The target is the beta subunit of a C-deglycosylation enzyme from Alphaproteobacteria. Its binding site centres on a loop rich in aromatic residues and prolines, together with the strand that follows, a second loop and the start of the chain.

Target sequence: MLERNHIQTSGFSNIGPEGNRTGFRVRLRQPNYRGTRVSLLEGIDVTVDGERYPSQENRFLIDGREYGHADLDTLIDVRWPVGTTVDVLIDKPGGLEPGVHLVETVVLYRHPYFPPQFRPVPVPDSRHATIVL

Starting minibinder, 72 residues: GKAAARRRLRQLMRWRRRMQRIMAAHLRGEADLSDPASARLRHLSPDEIRDLARNMGVLAGRKAASIEAQIQ

Predicted starting complex, target first:
């Protein structure tokens, strides 16, 4: 069962020191009821207050290691287990302003037995979350 | 357009029904291994087939909803 409400507000924060933010983080819990090999994760798109951050521009912190979008399909031995989180790391000079933001995410899956014309399978979520400095 | 999205939805639903029939046949010991789609599953245990059916059904349902949104 794919879980709705997989955006974790506790992981929504700016990156870098105050006064010199370099971007922000969005944390997602695995929406698939079973875990996923990362090589079957086509990416994660993020939109904040209507500003798009496509997966190709994002980095991913998975099990303590950071990967670029282009790395994902080579990670046949890395998993994103059920009950665990991935952080999407997004470059944005200055980060996000403190306060409430509308955060939208789409986790993009492929399935080994789907015909290619049905890839990717989008799993969207949307949530208001707060930046605290 | 909307007509193309409707065709894609029908194709997805036909594929889903076909895969459901193939997996059911494997569980009954009646799989047609001359069909390449069926042959790809021949090494899966019954539990693996059941798990595949669940996960594939969930993801196909999500894909169908995505296509249905384009028709609206």
């Amino acid at each position: 069962m794919l879980e709705r409400n997989h955006i974790q507000t506790s992981g929504f924060s700016n990156i870098g020191p105050e006064g010199n933010r370099t971007g922000f983080r969005v944390r997602l819990r695995q929406p698939n009821y079973r875990g996923t090999r990362v090589s079957l994760l086509e990416g994660i798109d993020v939109t904040v207050d209507g500003e798009r951050y496509p997966s190709q521009e994002n980095r991913f912190l998975i099990d303590g290691r950071e990967y670029g979008h282009a790395d994902l399909d080579t990670l046949i031995d890395v998993r994103w287990p059920v009950g665990t989180t991935v952080d999407v790391l997004i470059d944005k000079p200055g980060g996000l302003e403190p306060g409430v933001h509308l955060v939208e995410t789409v986790v993009l899956y492929r399935h080994p037995y789907f015909p290619p014309q049905f890839r990717p399978v989008p799993v969207p979520d949307s949530r208001h979350a707060t930046i605290v400095l | 357009g909307k007509a193309a999205a409707r065709r894609r939805l029908r194709q997805l639903m036909r594929w889903r029904r076909r895969m459901q029939r193939i997996m059911a046949a494997h569980l009954r010991g009646e799989a047609d291994l001359s069909d390449p789609a069926s042959a790809r599953l021949r090494h899966l245990s019954p539990d693996e087939i059941r798990d595949l059916a669940r996960n594939m059904g969930v993801l196909a349902g999500r894909k169908a909803a995505s296509i249905e949104a384009q028709i609206q």

The binder meets the site with three helices. Helix 1 faces target F114, P115 and F118, helix 2 touches target Y113, and helix 3 runs from target Y33 and R34 to the strand at V121 to P124. All structures and binding effects here are computed, not measured, and may be mistaken. Each mutant is made from and compared with the parent sequence, meaning the best design so far. Swaps always refer to binder positions.

## Mutant 1: K63I

K63, in helix 3, lies against target F118 and V121 and hydrogen bonds to the backbone of P120. What happens with isoleucine here?

Prediction: The mutant ranks far lower and has no reliable modelled placement on the target. Isoleucine cannot make the side-chain hydrogen bond, and its branched shape may also fit poorly. K63 stays.

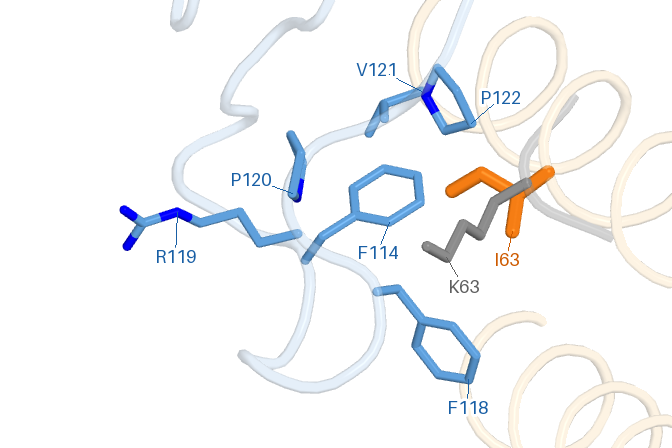
K63I near target F114 and F118 to P122, with the old side chain gray, the new one orange and target residues blue. The close-ups each come from a single predicted structure, whose polar contacts are dashed; some don't hold up in repeat predictions, and the text doesn't count them.

## Mutant 2: L59D and A60S

In helix 3, L59 touches target L2, H111, F114 and V121, while A60 only grazes F114. How do aspartate and serine fare in their places?

Prediction: The pair scores far below the parent sequence, with an uncertain binding geometry, and is dropped. A charge among largely nonpolar neighbours is the likelier cause, though the swaps are not tested separately.

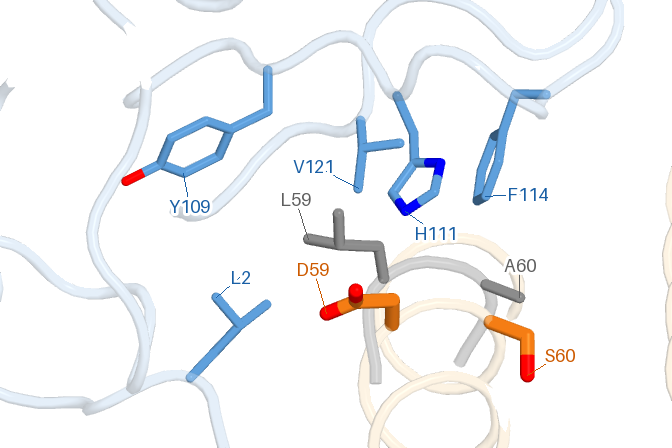
L59D and A60S laid onto the parent's pose, with target L2, Y109, H111, F114 and V121.

## Mutant 3: R62Y

R62, in helix 3, rests against target L2, V121 and P124. What does a tyrosine ring do here?

Prediction: The modelled interaction gets stronger, and this mutant becomes the parent sequence. Y62 keeps target L2 and P124 and trades V121 for V123, while binder V58 loses target M1. A broad, uncharged ring probably suits this hydrophobic patch better than arginine does.

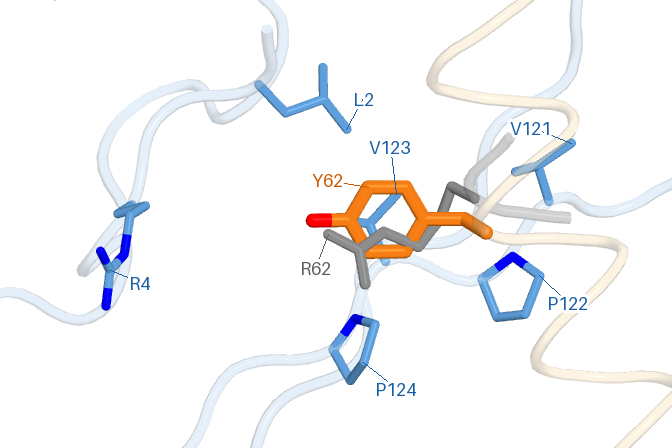
R62Y beside target L2, R4 and V121 to P124.

## Mutant 4: K63A

Binder K63 reaches target F118, V121 and the P120 backbone. What follows from trimming it to alanine?

Prediction: The effect is negative, so lysine remains. A63 only brushes V121, and both the F118 contact and the hydrogen bond disappear. A methyl group seems too short to span the gap.

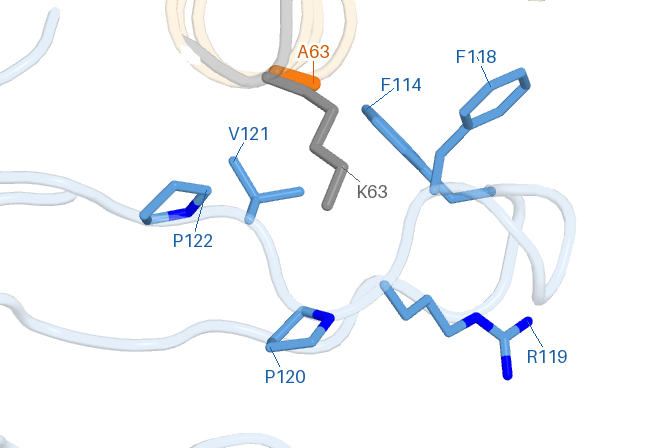
K63A with target F114 and F118 to P122.

## Mutant 5: R40F

R40, in helix 2, touches target Y113 and hydrogen bonds to the backbone of P112. How does phenylalanine compare?

Prediction: It is inferior by the score and is not kept. F40 still meets Y113 but cannot donate the hydrogen bond. Binder L41 also loses target Y113, and binder M56 loses target F114, suggesting that arginine helps seat the binder against this loop.

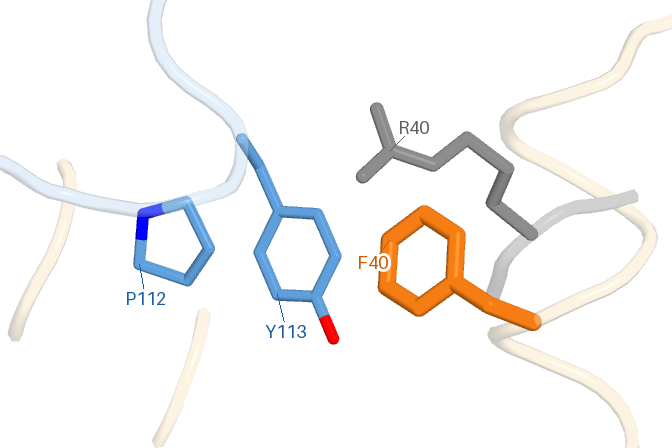
R40F next to target P112 and Y113.

## Mutant 6: L52P

L52, in helix 3, leans on the ring of target Y113. What is the effect of proline?

Prediction: This mutant ranks far lower, and no dependable bound arrangement emerges. Proline lacks the backbone NH needed for helical hydrogen bonding, so it probably distorts the helix that carries most of the interface. L52 stays.

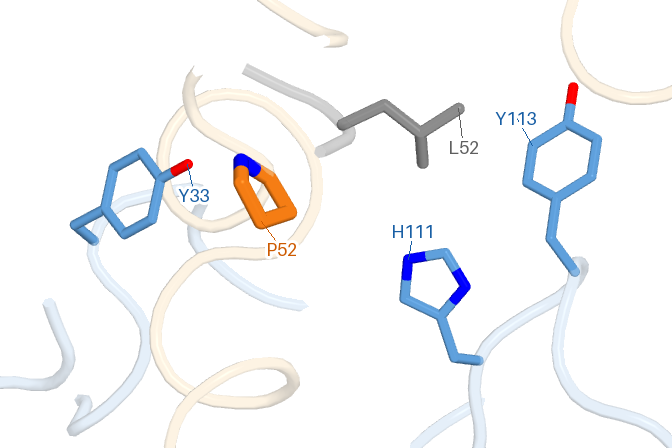
L52P laid onto the parent's pose, with target Y33, H111 and Y113.

## Mutant 7: Y62K

Binder Y62 covers target L2, V123 and P124. What if lysine takes its place?

Prediction: The modelled interaction gets much weaker, and the binder's position becomes uncertain. A slender, charged side chain is probably a poor cover for these nonpolar residues. Tyrosine is retained.

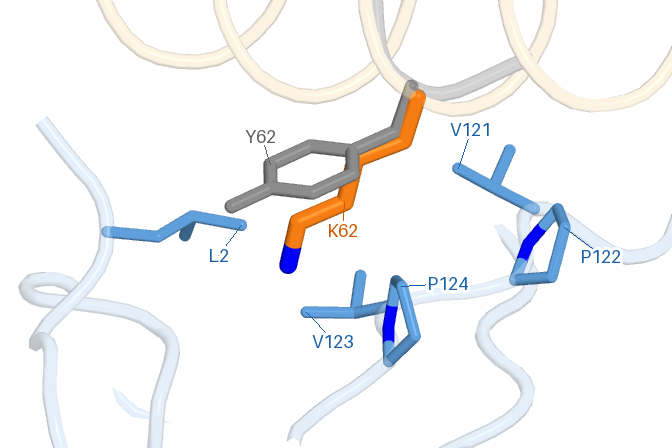
Y62K laid onto the parent's pose, with target L2 and V121 to P124.

## Mutant 8: L12I and L52K

L12, in helix 1, contacts target F118, and L52, in helix 3, contacts target Y113. How does the binder respond to isoleucine at 12 and lysine at 52?

Prediction: It scores far below the parent sequence and lacks a convincing docked structure, so neither swap is kept. Lysine may bring a charge into a sheltered spot, and isoleucine may pack differently, but their shares cannot be separated.

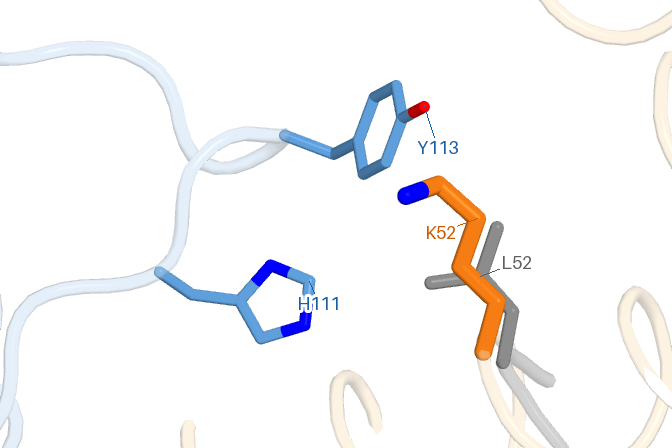
The L52K swap laid onto the parent's pose, with target H111 and Y113.

## Mutant 9: L52F

Binder L52 offers target Y113 an aliphatic surface. What changes with the larger, aromatic phenylalanine?

Prediction: The mutant ranks lower, and leucine remains. F52 touches target H111 as well as Y113, but binder M56 loses its own contact with Y113. The ring may gain its place by crowding a useful neighbour.

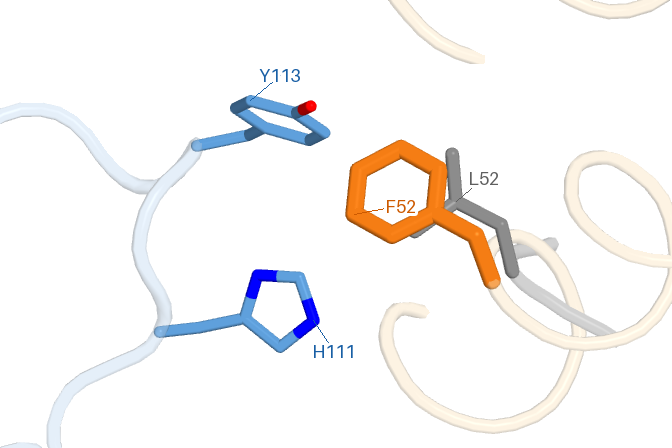
L52F against target H111 and Y113.

## Mutant 10: L59P and K63N

Binder L59 now sits among target H111, F114 and V121, while binder K63 meets F118, V121 and the P120 backbone. What do proline and asparagine do together?

Prediction: The effect is strongly negative, with no trustworthy model of the complex, and both are discarded. Proline may bend helix 3, and asparagine may fall short of P120. Either could account for the result.

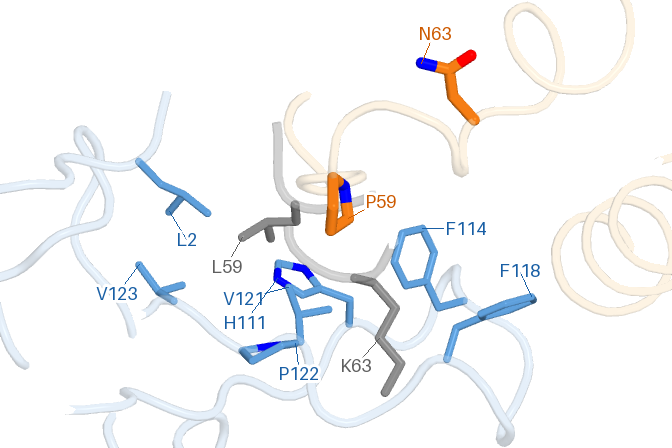
L59P and K63N with target L2, H111, F114, F118 and V121 to V123.

## Mutant 11: S66H

S66, toward the end of helix 3, touches target P122. Does histidine make a difference?

Prediction: The two rank about level, and the parent sequence is unchanged. H66 touches the same proline and gains no other partner, which suggests some freedom of choice at this edge of the interface.

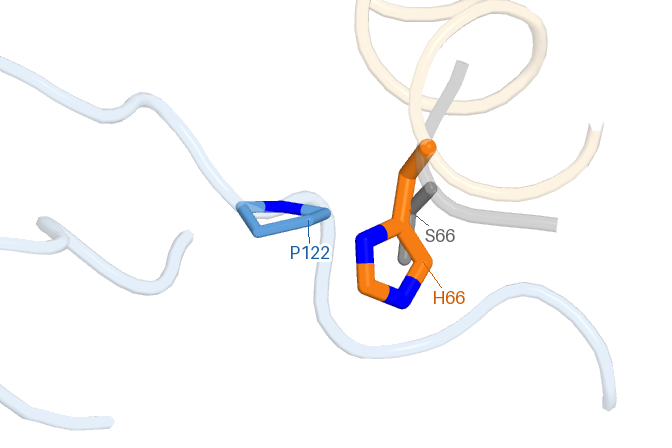
S66H beside target P122.

## Mutant 12: Y62M

The ring of binder Y62 spans target L2, V123 and P124. How does flexible, nonpolar methionine perform?

Prediction: It scores below tyrosine, which stays. M62 holds L2 and V123 but loses P124. Binder V58 and L59 pick up target M1 and L2 respectively, without making up the difference. The patch appears to favor a ring's breadth as well as hydrophobicity.

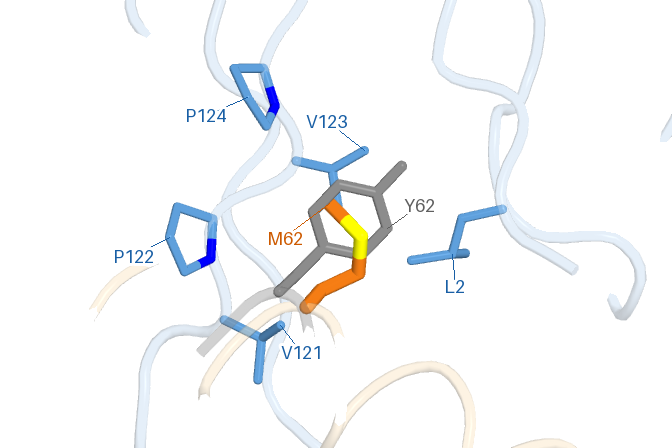
Y62M near target L2 and V121 to P124.

## Mutant 13: L12Y

Binder L12 meets the aromatic loop at target F118. What comes of swapping it for tyrosine?

Prediction: The modelled interaction gets weaker, and the swap is dropped. Y12 keeps F118, adds target F114 and hydrogen bonds to H111, so its own contacts do not explain the decline. Elsewhere, binder D51 loses packing against target R34, and a backbone hydrogen bond between binder N55 and target Y33 disappears. Accommodating the hydroxyl may shift the binder.

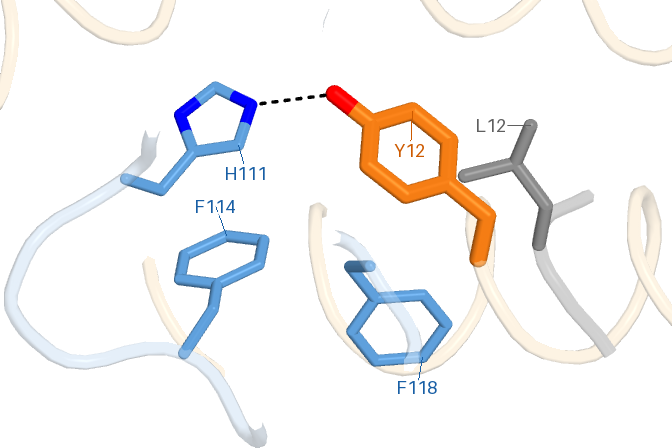
L12Y with target H111, F114 and F118.

## Mutant 14: L12P and D51Q

Binder L12 touches target F118, and D51, in helix 3, lies against target R34 in a salt bridge. What results from proline at 12 and glutamine at 51?

Prediction: The mutant is far inferior by the score, has no well-defined binding mode and is set aside. Proline could disrupt helix 1, and neutral glutamine cannot form a salt bridge. Which matters more is unresolved.

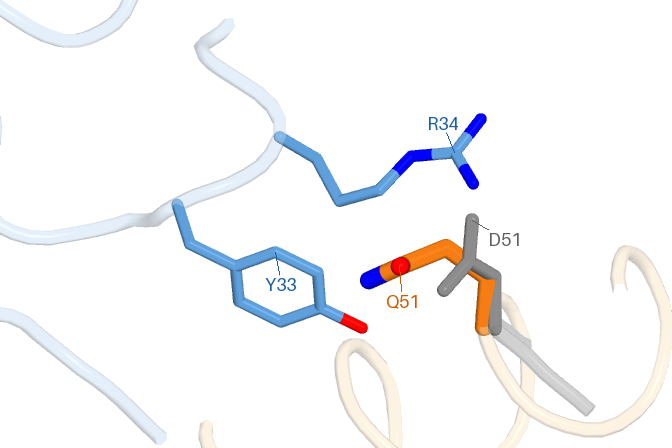
The D51Q swap laid onto the parent's pose, with target Y33 and R34.

## Mutant 15: L59M

Binder L59 nestles between target H111, F114 and V121. What happens with the longer, unbranched methionine?

Prediction: This mutant ranks higher and becomes the parent sequence. M59 keeps those partners and also reaches target N32 and Y109, although binder K63 loses V121. Methionine probably extends farther into the pocket while preserving the nonpolar character of leucine.

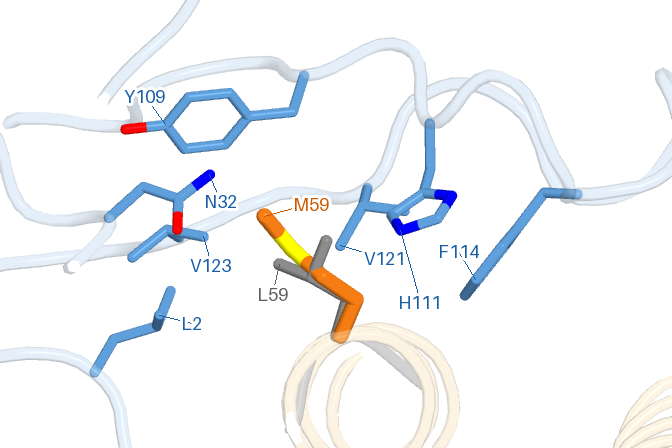
L59M among target L2, N32, Y109, H111, F114, V121 and V123.

## Mutant 16: L12F and W15F

In helix 1, L12 contacts target F118, and W15 lies across F114, P115 and F118. How does phenylalanine at both positions fare?

Prediction: The effect is positive, and both swaps enter the parent sequence. F12 touches F114 as well as F118, F15 keeps the partners of tryptophan, and binder M56 gains target H111. The two rings may mesh better with the loop, with no hydroxyl to accommodate as there is in Y12. Neither swap can be credited alone.

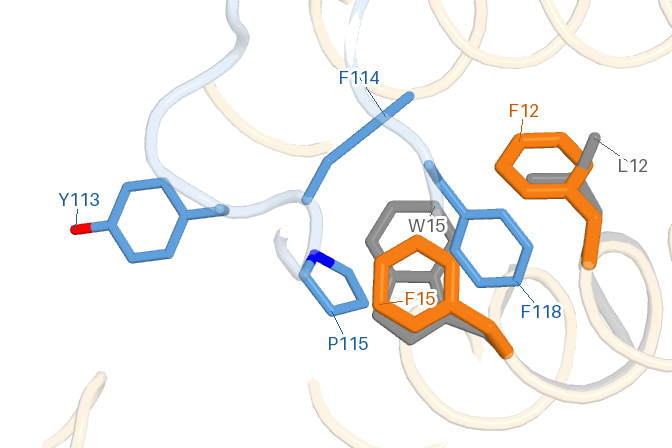
L12F and W15F facing target Y113, F114, P115 and F118.

## Mutant 17: F15R

Binder F15 presses against target F114, P115 and F118. What does arginine do in this position?

Prediction: The mutant scores far below the parent sequence and cannot be placed on the target with confidence. Arginine can stack on aromatic rings, but here it probably fits less snugly and is costly to remove from water. F15 stays.

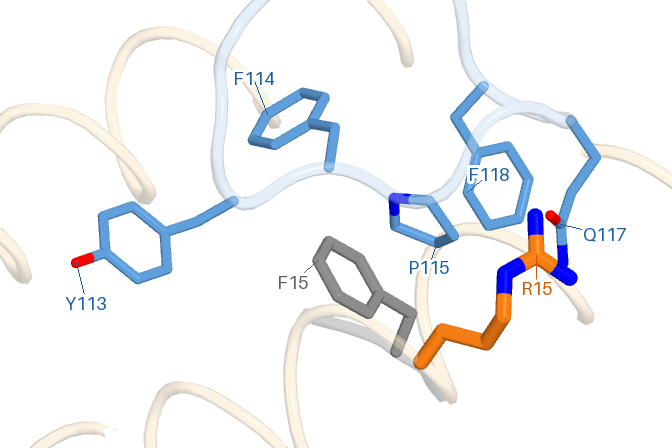
F15R laid onto the parent's pose, with target Y113, F114, P115, Q117 and F118.

## Mutant 18: K63G

Binder K63 still touches target F118 and hydrogen bonds to the P120 backbone. What if glycine removes the side chain altogether?

Prediction: The modelled interaction gets much weaker, so lysine is kept. G63 makes only glancing contact with target V121, and binder N55 loses target R34. Beyond giving up the contacts of lysine, glycine may loosen helix 3, which would fit the milder decline with helix-friendly alanine.

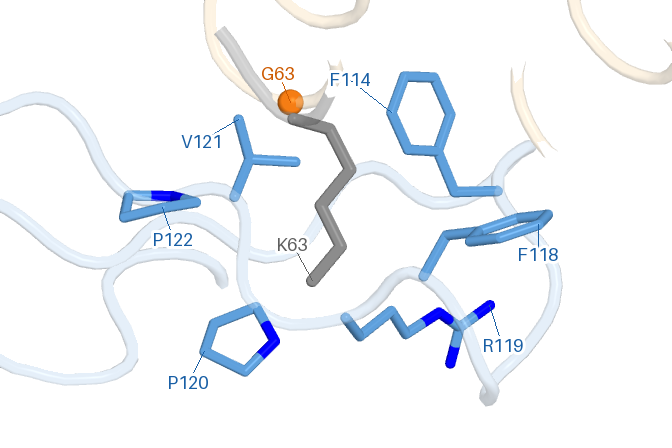
K63G near target F114 and F118 to P122.

## Mutant 19: F12I

Binder F12 lies against both target F114 and F118. How does isoleucine compare?

Prediction: It ranks lower, and phenylalanine remains. I12 keeps only F118, and a new contact between binder Q11 and target F118 does not compensate. This suggests that a plain ring reaching both target phenylalanines is useful, at least alongside binder F15.

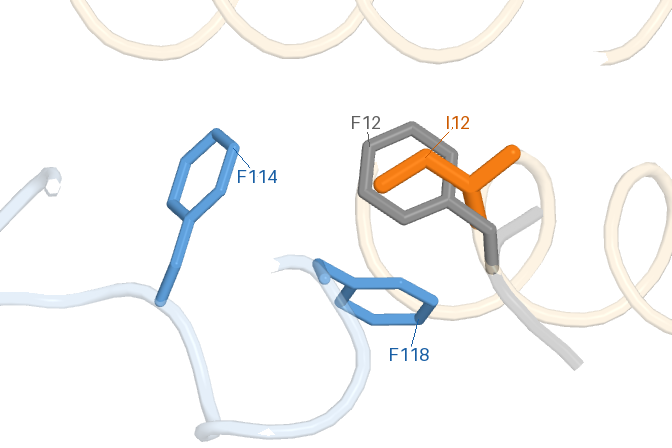
F12I beside target F114 and F118.

## What the target wants from a binder

The best design overall is mutant 16, which carries L12F, W15F, L59M and R62Y. It ranks far higher than the start, and its interface is predicted with confidence.

Final sequence: GKAAARRRLRQFMRFRRRMQRIMAAHLRGEADLSDPASARLRHLSPDEIRDLARNMGVMAGYKAASIEAQIQ

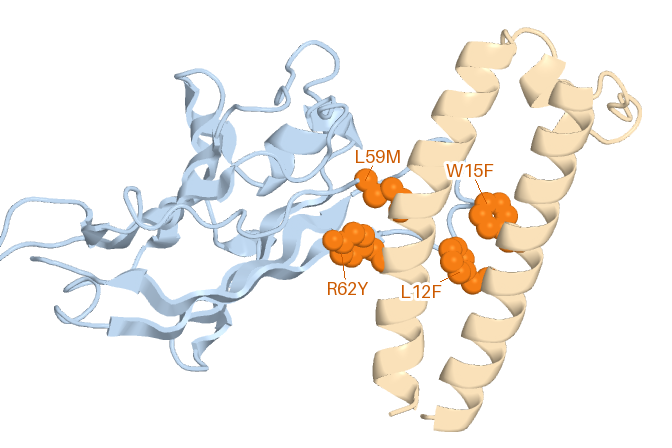
The whole final complex, with the target pale blue, the binder pale orange and side chains that differ from the start as orange spheres.

The predictions favor a well-fitted hydrophobic face. On helix 1, that means phenylalanines at 12 and 15 against target F114 and F118. On helix 3, it means leucine at 52 against target Y113, methionine at 59 reaching toward target N32 and Y109, and tyrosine at 62 over target L2, V123 and P124.

They also favor long hydrogen bond donors that reach the target's backbone, with binder R40 meeting P112 and binder K63 meeting P120. The salt bridge from binder D51 to target R34 persists in the final model, though its value is never tested alone. Position 66 accepts serine or histidine about equally.

The predictions argue against charges on the hydrophobic face, proline or glycine at helical contact positions, and shorter side chains at 63. Extra contacts are not enough by themselves: binder F52 and Y12 each touch more of the target than leucine does, yet both come with losses elsewhere and weaker predicted binding.